User: What surface does this nanobody cover on bacterial 5-formyltetrahydrofolate cyclo-ligase?

Target: MDEVREKKQEIRSEISSFFKSLDSDVLAANTHIIENRLFEFANFLESKIVMLYVNAENEVATDNIIKRAYEYSKIVVLPAFDAAKATMKLMKVDNPDKDLIAGSRGFLEPNPAKCKPVPVDCIDIAIVPGVAMDEKGGRVGSGDGYYDRIIPDLPMTTRKVGLVFEGQLIPQVPMESHDKHVDIIITEKRVIYKI

Starting nanobody: QVQLVESGGGSVQAGGSLRLSCAASGQTSEIPLMGWFRQAPGKEREGVAALKRYSGDKYYADSVKGRFTVSLDNAKNTVYLQMNSLKPEDTALYYCAAGAPLLGDPLRPDNYDYWGQGTQVTVSA

A model of the two together, with the target as the first chain:
Amino acid sequence: MDEVREKKQEIRSEISSFFKSLDSDVLAANTHIIENRLFEFANFLESKIVMLYVNAENEVATDNIIKRAYEYSKIVVLPAFDAAKATMKLMKVDNPDKDLIAGSRGFLEPNPAKCKPVPVDCIDIAIVPGVAMDEKGGRVGSGDGYYDRIIPDLPMTTRKVGLVFEGQLIPQVPMESHDKHVDIIITEKRVIYKI
Amino acid sequence: QVQLVESGGGSVQAGGSLRLSCAASGQTSEIPLMGWFRQAPGKEREGVAALKRYSGDKYYADSVKGRFTVSLDNAKNTVYLQMNSLKPEDTALYYCAAGAPLLGDPLRPDNYDYWGQGTQVTVSA
């Protein structure tokens, strides 16, 4: 237990260093490639109600993905985090420049005073962040466990798509019994299906 | 809270170059957007250049495109503005700013929550 958590923390530190060393032009180019791959992915194109995320540090940025999702007339659902209950709530966001507020994590989240909740069973596809992932769909998050709690609540038919740069792929994610997997990974170089 | 400290201003002849620096400290996770603004005497503050820290996207006012380059040293939380081919009309007080808009126009001052004190750039003929 402690060894797995320590290993995950080592991975988080290594990925933080990867991001700190990354040239901003390379970051932008690779981010745009991921964006384009997502919007070429048939399951995403066909989906109407999409769960996206507003990125934290050391995650693939999603502001352009969110903008394009509105341009494609998708219903955008973003997570709000309840630190007291260690849970997340999915909220429909119509105007992200006015409907978001800094949350308990210090990153933008839907303002519950302006946004309506969405049931998890309405989500057609879920786009999930990670600090690191492996090719079997394992992921390392920021350490809060929020996505590990929501992923089991999503319908079995809802694809869980992870976005990471190739440099965030590692040979094997150390896994605890409660950790959950994504189904598909999109990087700037490829789309990976879980076995 | 985020604190911003600009440096690198000064006087230069037309055609010259300057590099401005803006060091950010505090809760920098709250500032996905960093930008440079300028204000000449008697004019409104205008956007010059901006960079989204997490995507790497860069934005420039038409008046400086091709001459100015914004960049980030993420390890130092420092954004730079390289100003080349300077003209007398570039003379202004230059401000570093930081904000959190997701989709808002990165060259609008209304989208920024934190501001530095400014550094003077003077370009003589």
């Amino acid at each position: 237990m402690d060894e797995v958590r320590e290993k995950k923390q080592e991975i988080r530190s290594e990925i933080s260093s990867f991001f700190k060393s990354l040239d901003s032009d390379v970051l932008a180019a690779n981010t745009h490639i991921i964006e384009n791959r997502l919007f070429e992915f048939a399951n995403f194109l066909e989906s109407k109600i999409v769960m996206l995320y507003v990125n934290a540090e050391n995650e693939v940025a999603t502001d352009n993905i969110i903008k394009r999702a509105y341009e494609y007339s998708k219903i955008v659902v973003l997570p709000a985090f309840d630190a007291a209950k260690a849970t997340m709530k999915l909220m429909k966001v119509d105007n992200p420049d006015k409907d978001l507020i800094a949350g308990s994590r210090g990153f933008l989240e839907p303002n519950p005073a302006k946004c309506k909740p969405v049931p998890v069973d309405c989500i057609d596809i879920a786009i999930v962040p990670g600090v690191a992932m492996d090719e079997k769909g394992g992921r390392v998050g920021s350490g809060d466990g929020y996505y590990d709690r929501i992923i089991p609540d999503l319908p079995m038919t809802t694809r869980k798509v992870g976005l990471v740069f190739e440099g965030q792929l590692i040979p094997q994610v150390p896994m605890e019994s409660h950790d959950k997997h994504v189904d598909i990974i999109i990087t700037e170089k490829r789309v990976i299906y879980k076995i | 809270q985020v604190q911003l400290v600009e440096s690198g201003g000064g006087s230069v002849q037309a055609g010259g170059s300057l590099r401005l620096s803006c060091a950010a400290s505090g809760q920098t996770s709250e500032i996905p957007l960093m930008g440079w603004f300028r204000q000449a005497p008697g004019k409104e503050r205008e956007g010059v250049a901006a960079l989204k820290r997490y995507s790497g996207d860069k934005y420039y006012a038409d008046s400086v495109k091709g001459r100015f380059t914004v960049s980030l040293d993420n390890a130092k939380n420092t954004v730079y503005l390289q100003m080349n081919s300077l003209k007398p009309e570039d003379t202004a007080l230059y401000y570093c700013a930081a904000g959190a808009p997701l989709l808002g126009d990165p060259l609008r001052p209304d989208n920024y929550d934190y501001w530095g004190q400014g550094t003077q750039v003077t370009v003589s003929a």

Advisor: It covers helices bearing target Asp25, Asp63 and Lys67, and neighbouring loops and strands bearing Val54, Asp97 and Phe107. Every structure and outcome here comes from computing and comparing interfaces, not from measurement. Numbering is sequential along each chain.

User: What about mutating binder serine 29 to arginine and leucine 51 to serine?

Advisor: Ser29 in CDR1 rests against target Phe107, and Leu51 in CDR2 grazes target Ser24. The mutant ranks far lower, with no reliable placement to show why.

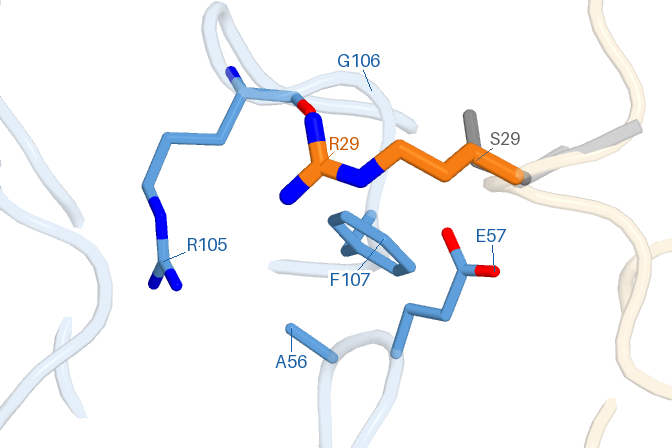
Serine 29 to arginine, overlaid on the earlier pose near target Phe107, with the old side chain gray, the new orange and target residues blue. In every panel, a dashed line is a polar contact in that particular model; the discussion ignores those that don't recur across predictions.

User: And lysine 52 to arginine with aspartate 57 to proline?

Advisor: In CDR2, Lys52 forms a salt bridge with target Asp63, while Asp57 hydrogen-bonds to target His32 and Asn64. The pair is predicted to weaken binding greatly. No convincing complex emerges; lost polar bonds or a loop distorted by proline could be responsible.

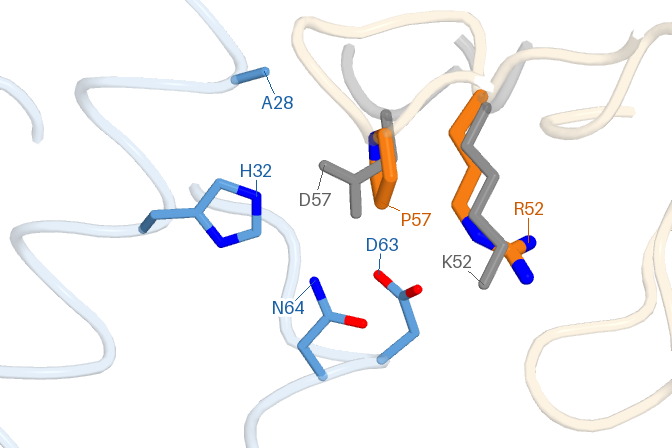
Lysine 52 to arginine and aspartate 57 to proline, overlaid on the earlier pose near target His32, Asp63 and Asn64.

User: Serine 29 to glycine with arginine 53 to isoleucine?

Advisor: Ser29 meets target Phe107, and Arg53 in CDR2 skims target Leu27. This mutant ranks higher and becomes the working design. Both new residues touch the target only lightly, so contacts don't explain the gain.

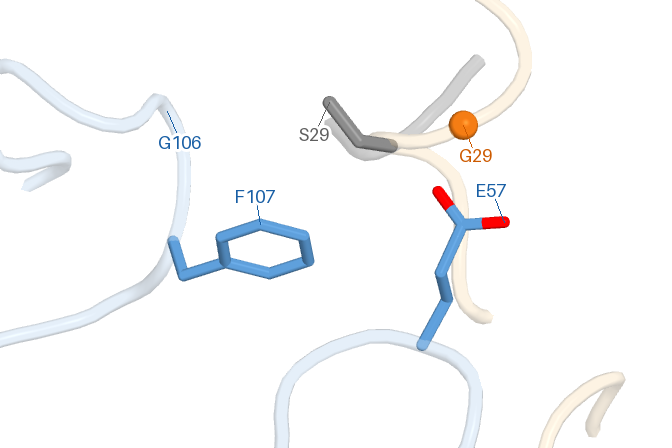
Serine 29 to glycine near target Glu57 and Phe107.

User: How about tyrosine 54 to glutamine and serine 55 to methionine?

Advisor: Tyr54 lies against target Asn55 and Glu57, and binder Ser55 shares a backbone hydrogen bond with target Ala28. The mutant comes out behind. The nanobody shifts, bringing both new residues against target Phe107. Its Lys52 salt bridge and hydrogen bonds to target Asn64 and Ser24 disappear, probably outweighing the new contacts.

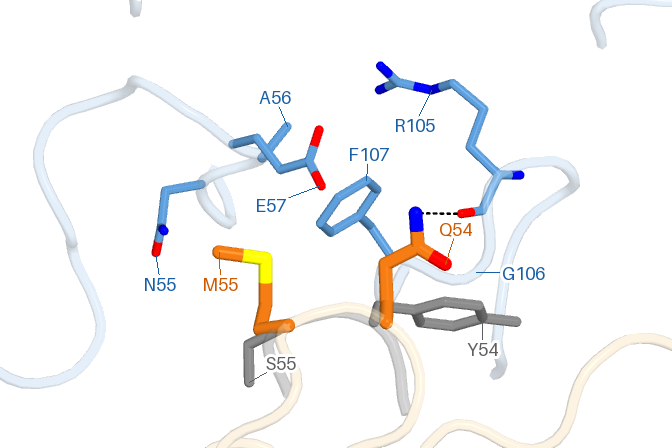
Tyrosine 54 to glutamine and serine 55 to methionine near target Glu57 and Phe107, with the old binder overlaid on the new pose.

User: Leucine 51 to phenylalanine, glycine 56 to valine, aspartate 57 to glycine and leucine 102 to proline?

Advisor: Leu51 and Gly56 brush target Ser24, and Asp57 bonds to target Asn64. Leu102 in CDR3 nestles among target Val54, Asp63, Ile66 and Pro96. By the model, this mutant is far less likely to bind. Its placement is uncertain. Removing leucine from a largely nonpolar patch may contribute, but no mutation is isolated.

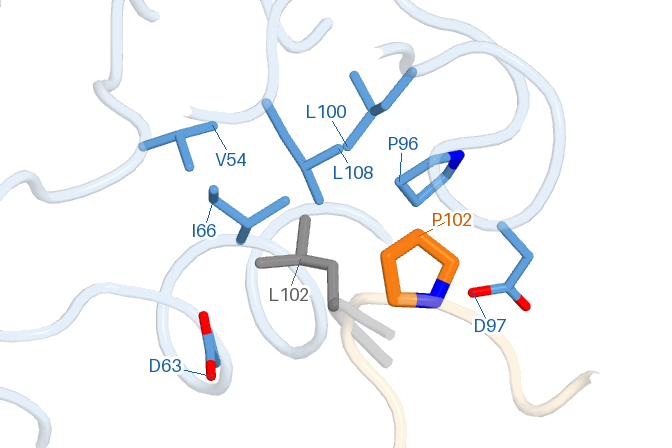
Leucine 102 to proline near target Val54, Ile66 and Pro96.

User: Lysine 52 to histidine, leucine 103 to phenylalanine, proline 106 to alanine and aspartate 113 to leucine?

Advisor: Lys52 pairs with target Asp63, and Leu103 contacts target Asp63, Lys67, Pro96 and Asp97. Pro106 and Asp113 in CDR3 make no lasting contact. The mutant ranks far lower. His52 trades the salt bridge for a hydrogen bond, Phe103 loses the backbone bond to target Asp97, and the other two stay unengaged. Either loss could matter.

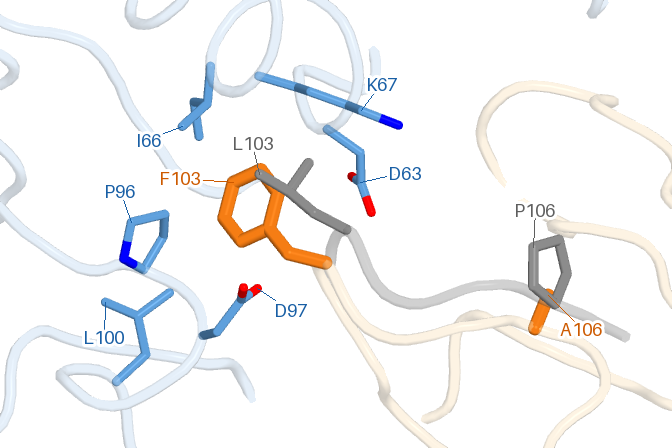
Leucine 103 to phenylalanine and proline 106 to alanine, with target Ile66, Lys67 and Pro96.

User: Tyrosine 54 to asparagine, serine 55 to methionine, aspartate 57 to glutamine and leucine 102 to histidine?

Advisor: The CDR2 trio touches target Asn55, Glu57, Ala28 and Asn64, while Leu102 covers the patch around target Val54. This mutant comes out far behind, without a dependable pose. Polar histidine may suit that patch poorly, though any of the four could contribute.

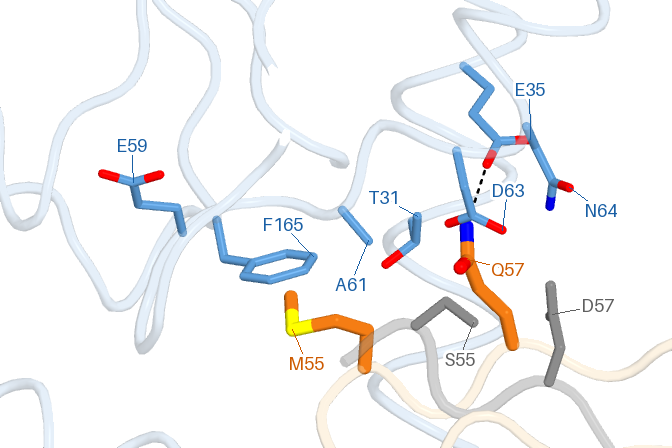
Serine 55 to methionine and aspartate 57 to glutamine, with target Thr31, Asp63 and Asn64.

User: What of proline 32 to tyrosine and leucine 33 to alanine?

Advisor: Neither CDR1 residue touches the target consistently. The pair is predicted to strengthen binding greatly and joins the working design. Tyr32 lies against target Val54 and Leu108 and hydrogen-bonds to the backbone of target Asn55, while Ala33 stays unengaged. Tyrosine plausibly helps by offering a ring to nonpolar side chains and a hydroxyl to backbone, although Ala33 may help indirectly.

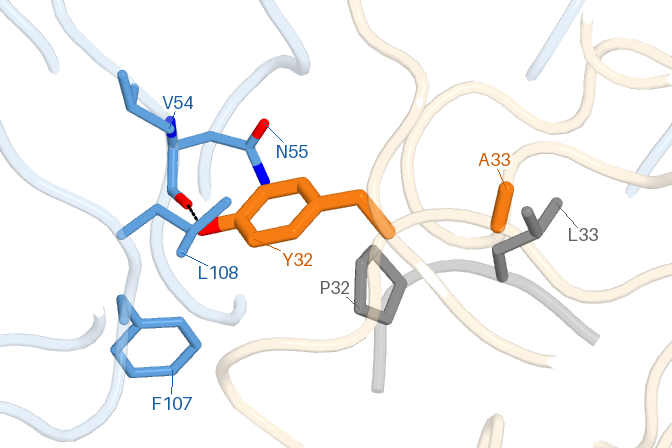
Proline 32 to tyrosine and leucine 33 to alanine, with target Val54, Asn55 and Leu108.

User: Alanine 100 to proline with leucine 103 to threonine?

Advisor: Ala100 in CDR3 grazes target Asp97 and Leu108. Leu103 leans on target Lys67, Tyr70 and Pro96, and its backbone bonds to target Asp97. The mutant ranks lower. Pro100 remains peripheral, while Thr103 gains target Ile66 and another bond to Asp97 but loses Tyr70. That trade may not pay in this setting.

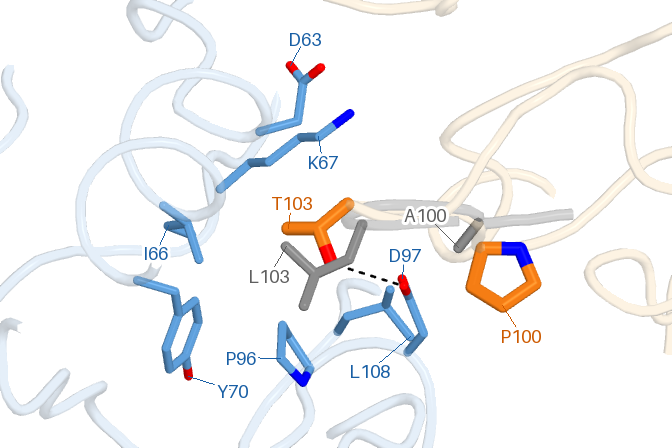
Alanine 100 to proline and leucine 103 to threonine, with target Tyr70, Asp97 and Leu108.

User: Glutamate 30 to serine and proline 101 to isoleucine, together with alanine 100 to proline and leucine 103 to threonine?

Advisor: Glu30 skims target Ala102, Gly106 and Leu108, Ala100 and Pro101 brush target Asp97, and Leu103 sits as before. The mutant comes out ahead, and all four mutations carry forward. Ser30 meets target Ala102 and bonds backbone to backbone with target Gly106. Pro100 presses on target Leu108, Thr103 bonds to target Asp97, and Ile101 has no stable contact. Since Pro100 and Thr103 alone rank lower, the gain apparently needs Ser30, Ile101 or both, perhaps to seat the loops better.

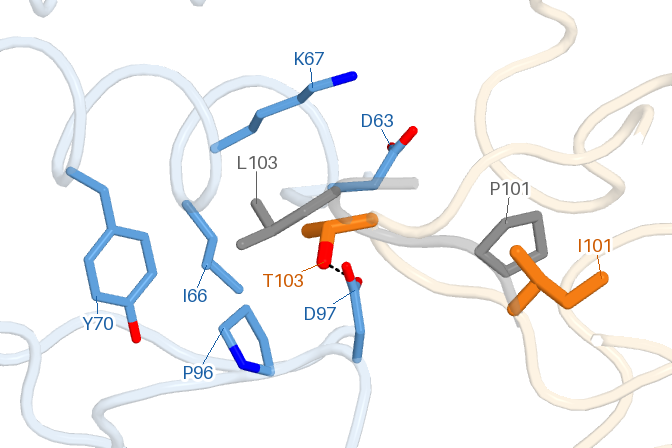
Leucine 103 to threonine and proline 101 to isoleucine, with target Lys67, Pro96 and Asp97.

User: Glycine 29 to glutamate and tyrosine 54 to phenylalanine?

Advisor: Gly29 lightly touches target Gly106 and Phe107, and Tyr54 now rests on target Asn55 and Phe107. The mutant ranks about level, so the working design stays. Glu29 makes fuller contact and Phe54 keeps the ring's partners, though binder Ser30 loses target Ala102. The hydroxyl of Tyr54 seems dispensable.

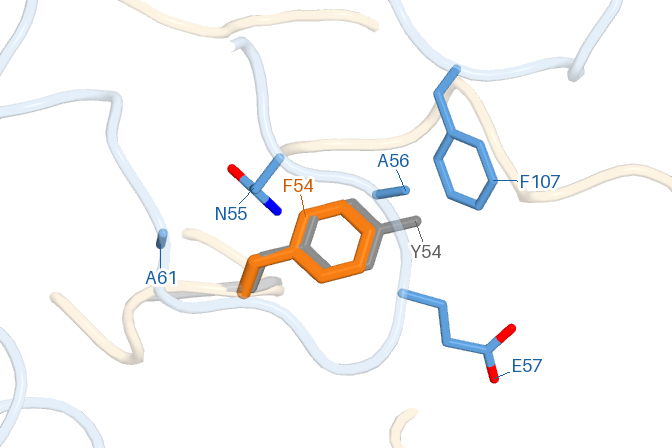
Tyrosine 54 to phenylalanine near target Asn55 and Phe107.

User: Serine 30 to aspartate and glycine 56 to alanine?

Advisor: Ser30 engages target Ala102 and Gly106, while Gly56 skirts target Ser24, Leu27 and Ala28. Predicted binding is essentially unchanged, and neither mutation is kept. Asp30 preserves serine's contacts, probably because a backbone bond tolerates different side chains. Ala56 settles against target Ser24, but some contacts elsewhere lapse.

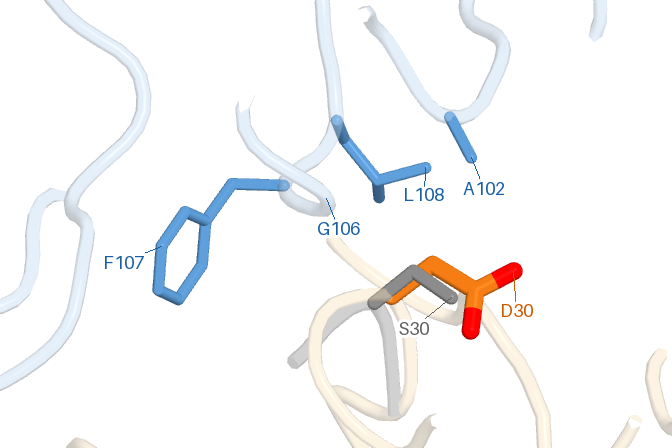
Serine 30 to aspartate near target Ala102 and Gly106.

User: Glycine 29 to tryptophan and glycine 56 to aspartate?

Advisor: These glycines make glancing contact around target Phe107 and Ser24, respectively. The mutant falls far behind in the prediction. Trp29 covers target Gly106 and Phe107, and Asp56 hydrogen-bonds to target Ser24. However, binder Tyr32 and Ser55 lose hydrogen bonds, and Lys58 loses its salt bridge to target Asp25. Added bulk, or negative charge near that aspartate, may unsettle the interface.

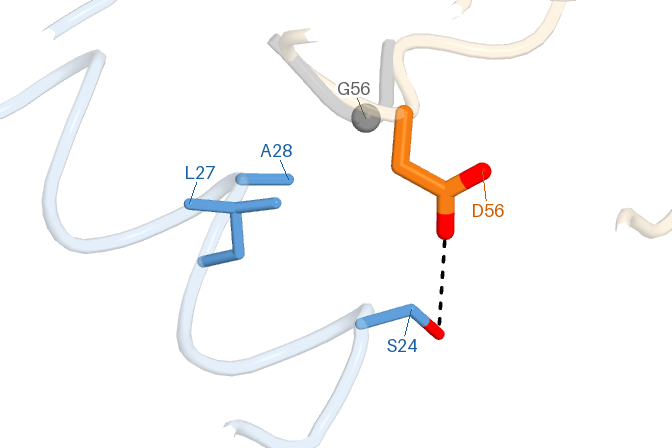
Glycine 56 to aspartate near target Ser24, Leu27 and Ala28.

User: Lysine 58 to threonine and proline 100 to isoleucine?

Advisor: Lys58 pairs with target Asp25, and Pro100 sits against target Leu108. Binding is predicted to weaken sharply, with no trustworthy arrangement. Losing the charge pair or proline's rigidity could explain it.

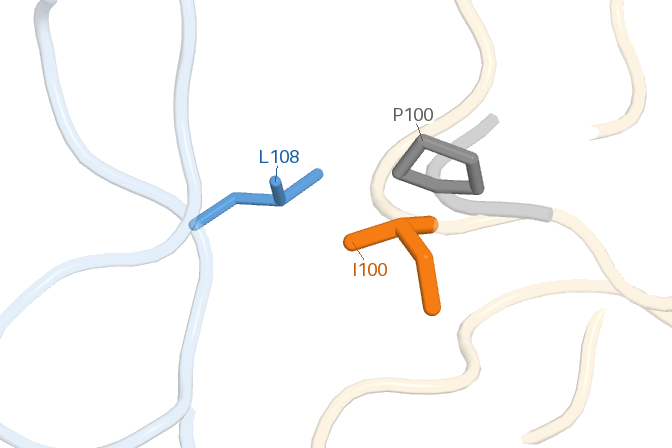
Proline 100 to isoleucine, overlaid on the earlier pose near target Leu108.

User: Tyrosine 59 to serine and glycine 104 to aspartate?

Advisor: Tyr59 in CDR2 has no regular target partner, while Gly104 bonds through its backbone to target Asp97. The mutant is much less likely to bind, by the model. The nanobody shifts, neither new residue holds the target, and binder Ser30, Tyr32 and Tyr54 lose contacts. Repulsion from target Asp97 is plausible, though Tyr59 might also support the fold.

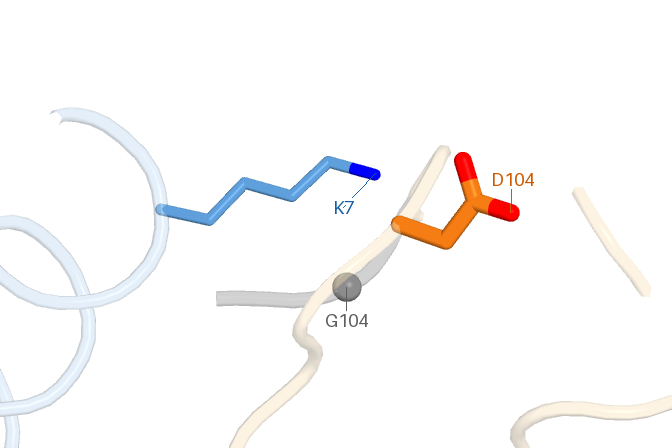
Glycine 104 to aspartate with target Lys7, the old binder overlaid on the new pose.

User: Which design ranks highest overall?

Advisor: The working design carrying Gly29, Ser30, Tyr32, Ala33, Ile53, Pro100, Ile101 and Thr103. It ranks far above the start, with a confidently predicted interface.

Final sequence: QVQLVESGGGSVQAGGSLRLSCAASGQTGSIYAMGWFRQAPGKEREGVAALKIYSGDKYYADSVKGRFTVSLDNAKNTVYLQMNSLKPEDTALYYCAAGPILTGDPLRPDNYDYWGQGTQVTVSA

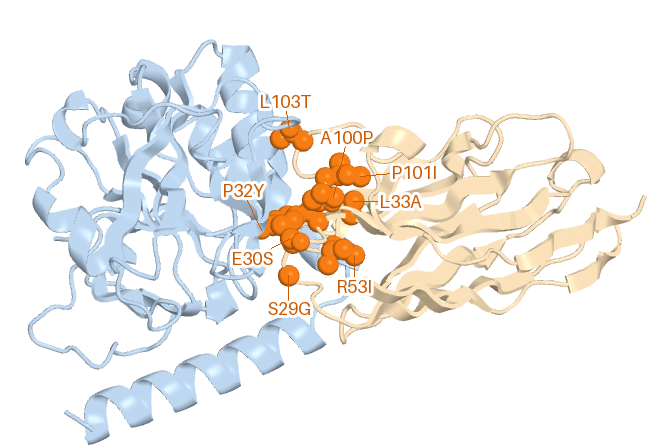
The final complex, with the target pale blue, the binder pale orange and side chains differing from the start as orange spheres.

User: What does this target want from a binder?

Advisor: The predictions favor nonpolar cover for target Val54 and Leu108, supplied by binder Tyr32, Pro100 and Leu102, and an aromatic ring at binder position 54 against target Phe107. Around these, they favor lysines at 52 and 58 facing target Asp63 and Asp25, Asp57 bonding to target His32 and Asn64, and backbone bonds from binder positions 30, 55 and 104. Serine or aspartate serves at 30, while Thr103 is favored only alongside its companion mutations.

Designs rank lower with proline or histidine at binder position 102, anything tried beyond alanine's size at 56, aspartate at 104, or either lysine replaced. Because the mutations come in groups, each of these preferences remains an inference.